# Nanobody replacements against 50S ribosomal protein L7ae

Target, 50S ribosomal protein L7ae: MNKILSILGLCMKAGLLSAGDASAENAIKSQNAKLVIVADDASANTKKKFYNSCEFYKVKIVYYGNKEELGKAVGKAERSVMAVCDDGFTKKLEGLLEA

Starting nanobody, numbered sequentially: QWQLVESGGGLVQAGGSLRLSCTASGFTFSRYRMGWYRQTAGNEREWVAFINSQGTTNYADSVKGRFTISRDNAKNTVYLQMNSLKPEDTAVYYCAAVSVTSPPFYPRGGYWGQGTPVTVSS

All structures and binding changes here come from a model's predictions of each interface, not from measurements.

## The CDR2 and CDR3 contacts

What follows from N to I at position 52, Q to Y at 54 and S to M at 102? Binder N52 hydrogen-bonds to target D40 and the G65 backbone, Q54 rests against target Y64, and S102 grazes target Y63.

Predicted affinity decreases sharply, and the mutant cannot be placed reliably. Isoleucine cannot make asparagine's side-chain hydrogen bonds, which may contribute.

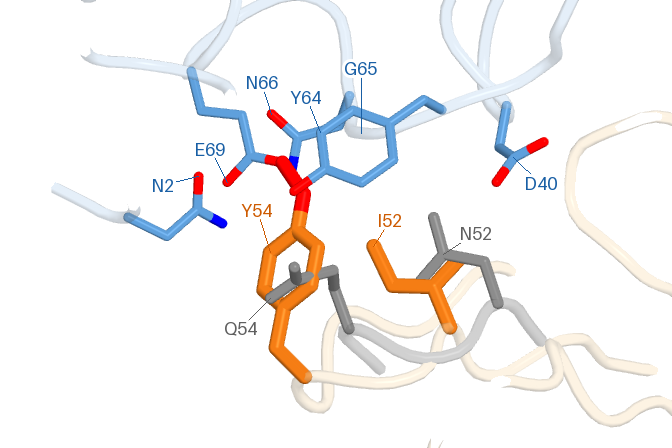
N to I at position 52 and Q to Y at 54, with old side chains gray, new ones orange, and target residues, including D40, Y64 and G65, blue. Each close-up shows one of several predicted models, with close polar atoms joined by dashes; the text follows the consensus of the predictions, so the two can differ.

How does N to E at position 58 fare with V to Y at 100 and P to W at 103? Binder N58 hydrogen-bonds to target D40's backbone, V100 touches target V62 and pairs backbones with target Y63, and P103 meets target Y51 and Y63.

The replacements are predicted to be tolerated, without gain. Y100 reaches target Y64 and L97, while W103 takes over target K47 and K48 from binder F105, so gains and losses may cancel.

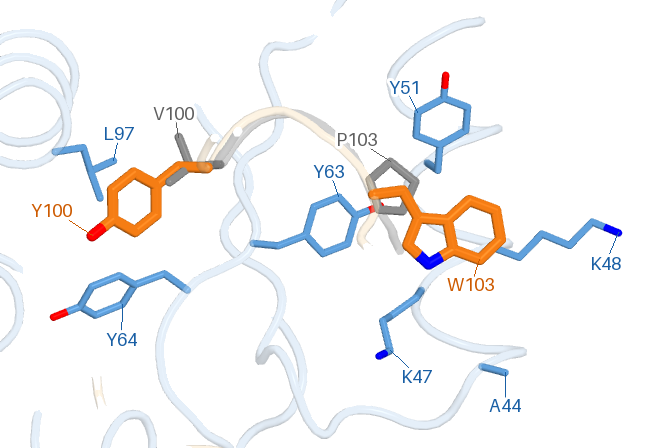
V to Y at position 100 and P to W at 103, near target K47, Y51 and L97.

What about T to W at position 101, where threonine only brushes target residues K60 to Y63?

This mutant is predicted to bind more tightly and becomes the current lead. Tryptophan lies against target L35, K60, I61, V62, L97 and E98, probably covering a largely nonpolar patch that threonine leaves exposed.

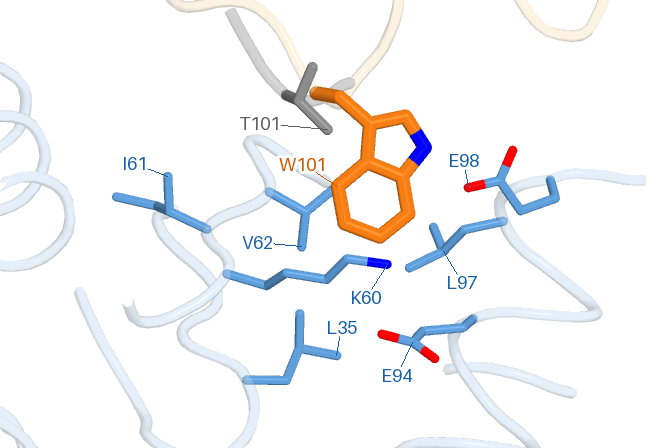
T to W at position 101, with target L35, V62, L97 and E98.

What comes of T to S at position 56, S to V at 102 and F to V at 105? Binder T56 touches target D41 and hydrogen-bonds to target N66, S102 skims target Y63, and F105 lies against target K47, K48 and Y51.

The mutant is a far poorer predicted binder, with no dependable pose. Shrinking two contacting side chains plausibly costs packing.

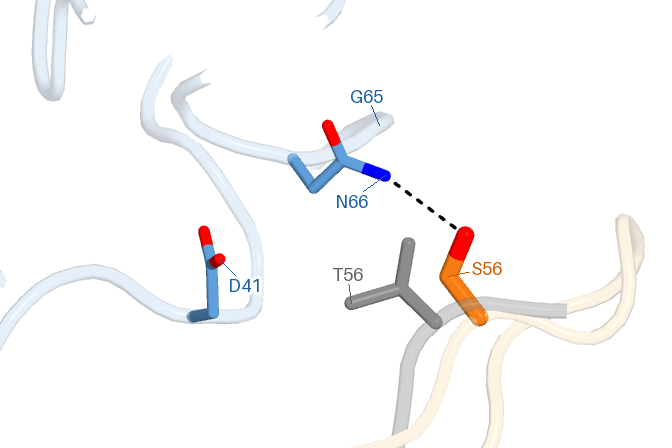
T to S at position 56, beside target D41, G65 and N66.

How does the lead respond to T to I at position 57, V to A at 100 and P to I at 104? Binder T57 has no lasting contact, V100 meets target V62 and Y63, and P104 grazes target K47.

Predicted affinity hardly moves, so the lead stays. A100 loses target V62 but keeps the backbone bond, and new contacts elsewhere, including binder W101 against target E94, may compensate.

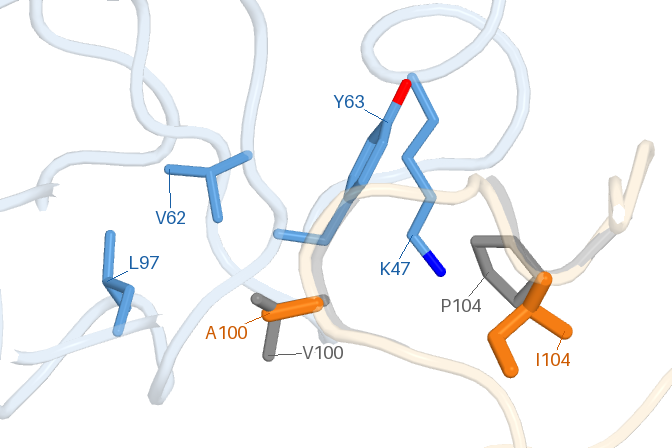
V to A at position 100 and P to I at 104, with target K47, V62 and Y63.

What if P to I at position 104 instead accompanies Q to G at 54 and Y to D at 106? Binder P104 skims target K47, Q54 touches target Y64, and Y106 has no stable contact in this lead.

Predicted affinity increases, and all three replacements carry forward. G54 and I104 make no steady contact, D106 brushes target Y51, and binder R108 gains a hydrogen bond to that tyrosine. These contacts do not clearly explain the gain.

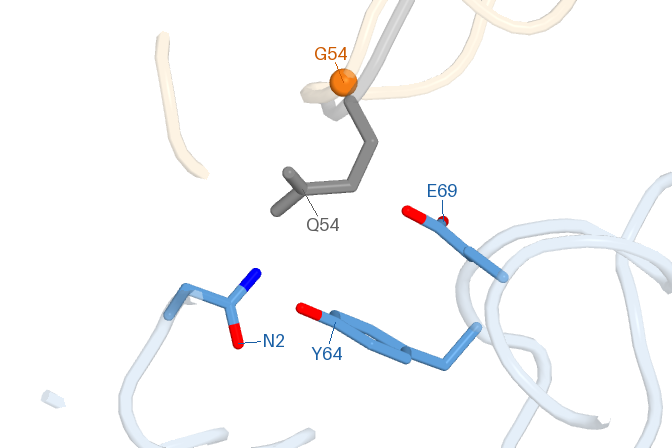
Q to G at position 54, near target N2, Y64 and E69.

## Around the target strand at V62 and Y63

What happens with V to A at position 100, W to Y at 101 and S to T at 102? Binder V100 meets target V62 and Y63, W101 covers the patch around target V62, and S102 grazes target Y63.

The combination is predicted to weaken binding. Y101 hydrogen-bonds to target E98 but loses target L35, K60, I61 and L97, while A100 loses target V62. Reduced packing is a likely cause.

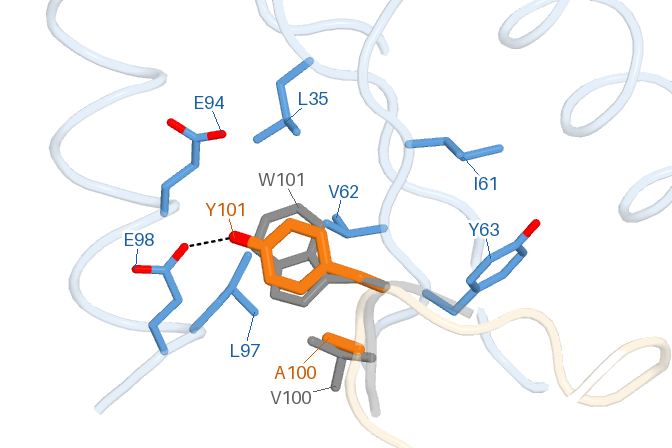
W to Y at position 101 and V to A at 100, with target L35, V62 and E98.

And if V to A at position 100 and W to Y at 101 come with S to T at 99, where serine has no steady target contact?

This mutant is also predicted to bind more weakly than the lead. Positions 100 and 101 lose the same contacts, which implicates the shared pair without separating its members.

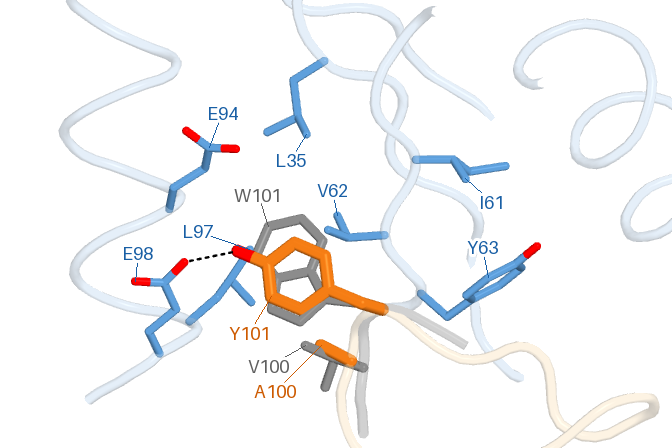
V to A at position 100 and W to Y at 101, near target I61, V62 and L97.

What is the effect of R to K at position 33, N to Y at 52 and V to M at 100? Binder R33 forms a salt bridge with target D40, N52 bonds to target D40 and G65, and V100 meets target V62 and Y63.

The set is predicted to be severely damaging. The new residues keep those polar links, but binder T56 loses its hydrogen bond to target N66, as does binder R31 to target A99. Accommodating larger side chains may shift the whole binder.

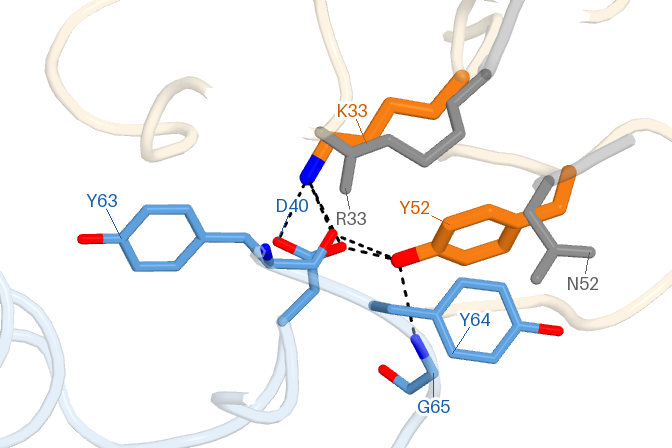
N to Y at position 52 and R to K at 33, with the old binder laid onto the new pose, near target D40, Y63 and G65.

How do F to R at position 50, V to I at 100 and R to S at 108 fare? Binder F50 touches target D40, V100 lies along the target strand, and R108 bonds to target Y51 and E55.

Predicted affinity decreases steeply, leaving no trustworthy pose. Losing aromatic packing and R108's salt bridge could both matter.

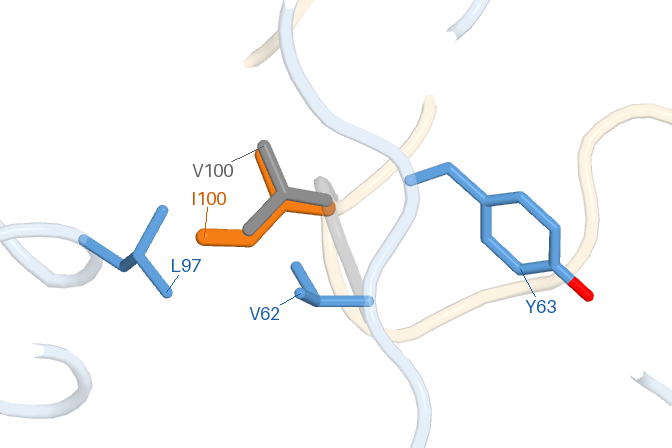
V to I at position 100, with target V62, Y63 and L97.

What does V to A at position 100 do alone, given valine's contact with target V62?

It gives a poorer predicted binder. The backbone bond to target Y63 survives, but the V62 contact disappears and binder W101 loses target K60. Valine seems to support packing in this lead.

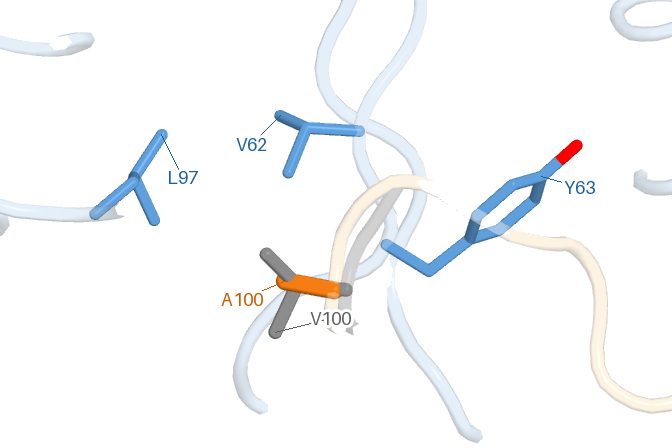
V to A at position 100, beside target V62, Y63 and L97.

What results from S to T at position 53, V to L at 98 and W to Y at 101? Of these, only W101 steadily touches the target, across the patch around V62.

The mutant is predicted to bind more tightly and becomes the current lead. Y101 touches target K60 and V62 and hydrogen-bonds to target E98, while binder V100 now reaches target L97. Tyrosine may suit this setting, though no replacement can be credited individually.

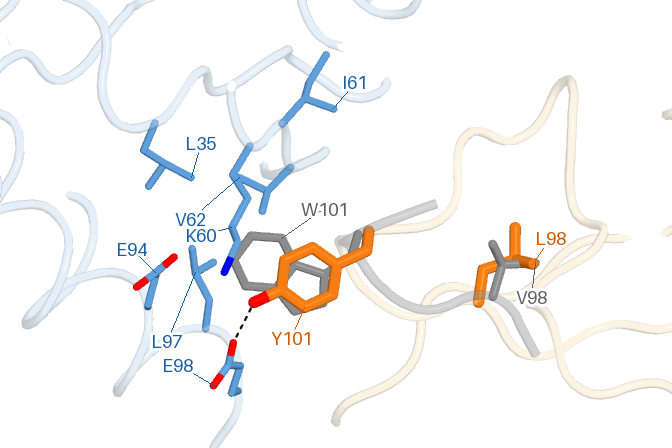
W to Y at position 101 and V to L at 98, with target K60, V62 and E98.

How does this lead take G to Q at position 54, V to A at 100 and S to T at 102? Binder G54 lacks steady contacts, V100 meets target V62, Y63 and L97, and S102 skims target Y63.

Predicted binding is essentially unchanged, and the lead stands. Q54 hydrogen-bonds to target Y64, and A100 retains valine's partners.

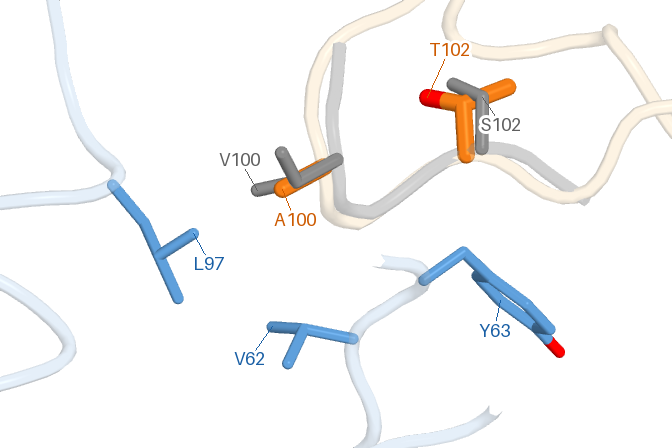
V to A at position 100 and S to T at 102, near target V62, Y63 and L97.

What about V to A at position 100 alone, now that valine touches target L97 as well as V62?

Here it is predicted to be tolerated, though it is not carried forward. Alanine still reaches both residues, suggesting that the loop now sits close enough for a smaller side chain.

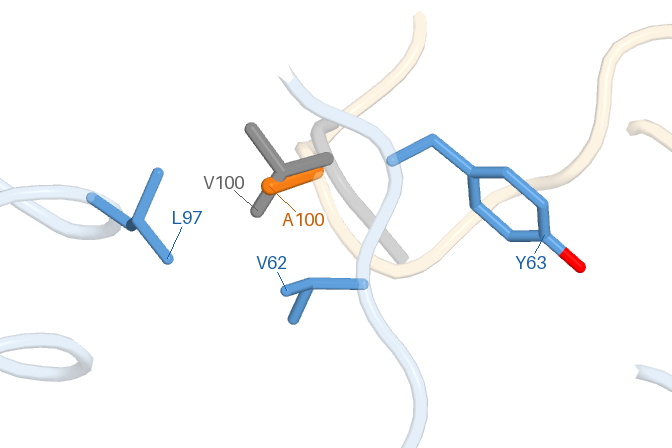
V to A at position 100, with target V62, Y63 and L97.

## The target's Y51 helix and D40 loop

What does F to D at position 105 do, where the ring lies against target K47, K48 and Y51?

Predicted affinity decreases. Aspartate makes no lasting contact, and binder D106 loses a hydrogen bond to target Y51. Despite their charge, the lysines apparently offer their hydrocarbon stems as a packing surface.

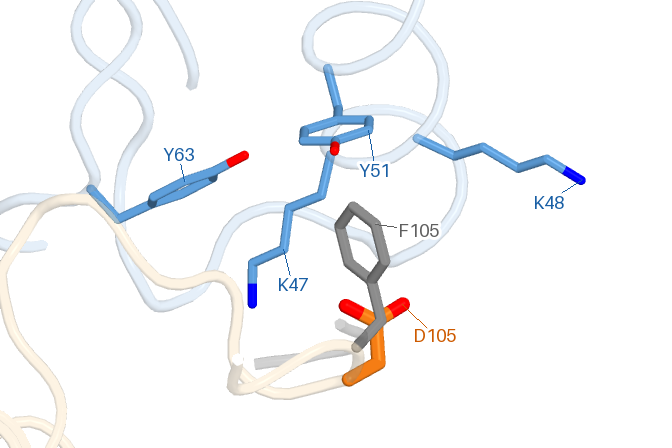
F to D at position 105, near target K47, K48 and Y51.

What follows from N to T at position 52, where asparagine hydrogen-bonds to target D40 and the G65 backbone?

The mutant is predicted to bind far more weakly. Threonine touches target D40 but makes neither bond, probably because it lacks the amide's reach and geometry.

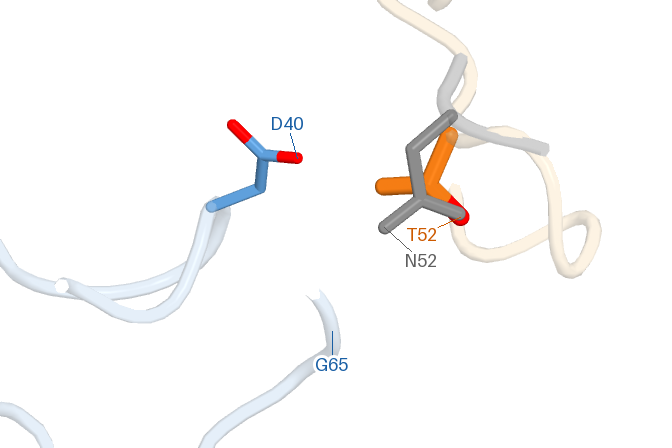
N to T at position 52, beside target D40 and G65.

How does S to T at position 102 fare alone, where serine grazes target Y63?

It is predicted to be advantageous and joins the lead. Threonine also only brushes that tyrosine, so contacts do not explain the gain; its branching might steady the loop.

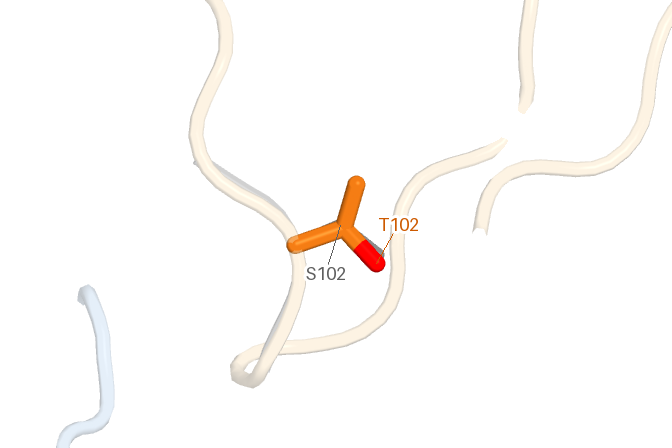
S to T at position 102, with no target residue close enough to draw.

What about P to I at position 103, where proline rests against target Y51 and Y63?

The replacement is predicted to weaken binding. Isoleucine keeps both contacts and adds target K47, but binder F105 trades target Y51 for A44. Proline may hold the loop in a shape that seats F105.

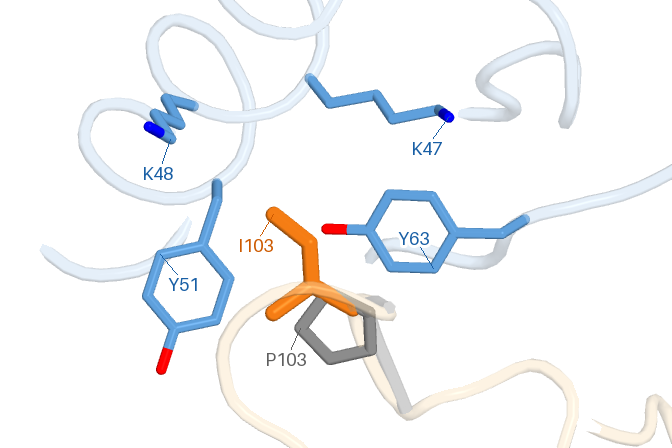
P to I at position 103, with target K47, Y51 and Y63.

## The whole interface

The best design, a far better predicted binder than the start, is: QWQLVESGGGLVQAGGSLRLSCTASGFTFSRYRMGWYRQTAGNEREWVAFINTGGTTNYADSVKGRFTISRDNAKNTVYLQMNSLKPEDTAVYYCAALSVYTPIFDPRGGYWGQGTPVTVSS

It carries the new residues T53, G54, L98, Y101, T102, I104 and D106.

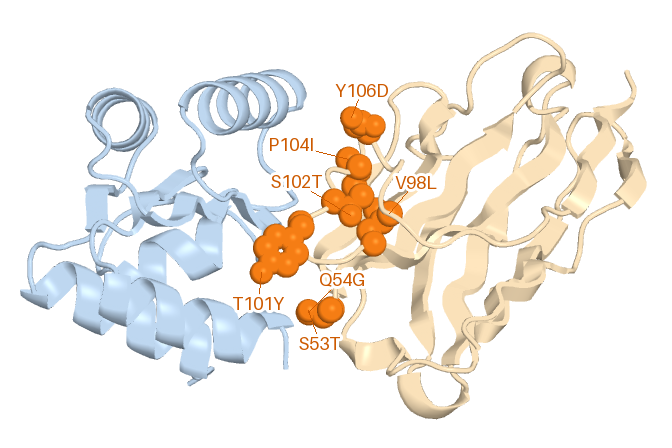
The final complex, with the target pale blue, the binder pale orange and side chains that differ from the start as orange spheres.

At the target's D40 loop, the predictions favor precise polar contacts, above all from binder N52. It is accompanied by R33's salt bridge, F50's ring and T56's hydrogen bond, none of which is tested alone.

Along the target strand, they favor a compact nonpolar residue at binder position 100, whose backbone pairs with target Y63, and an aromatic at 101. Valine is safer than alanine at 100, and threonine is preferred over serine at 102. Against the target helix, they favor binder P103 and the ring of F105.

They argue against replacing binder N52, offering aspartate to the target's lysines from position 105, or assuming that an added contact is a gain when it displaces a neighbor.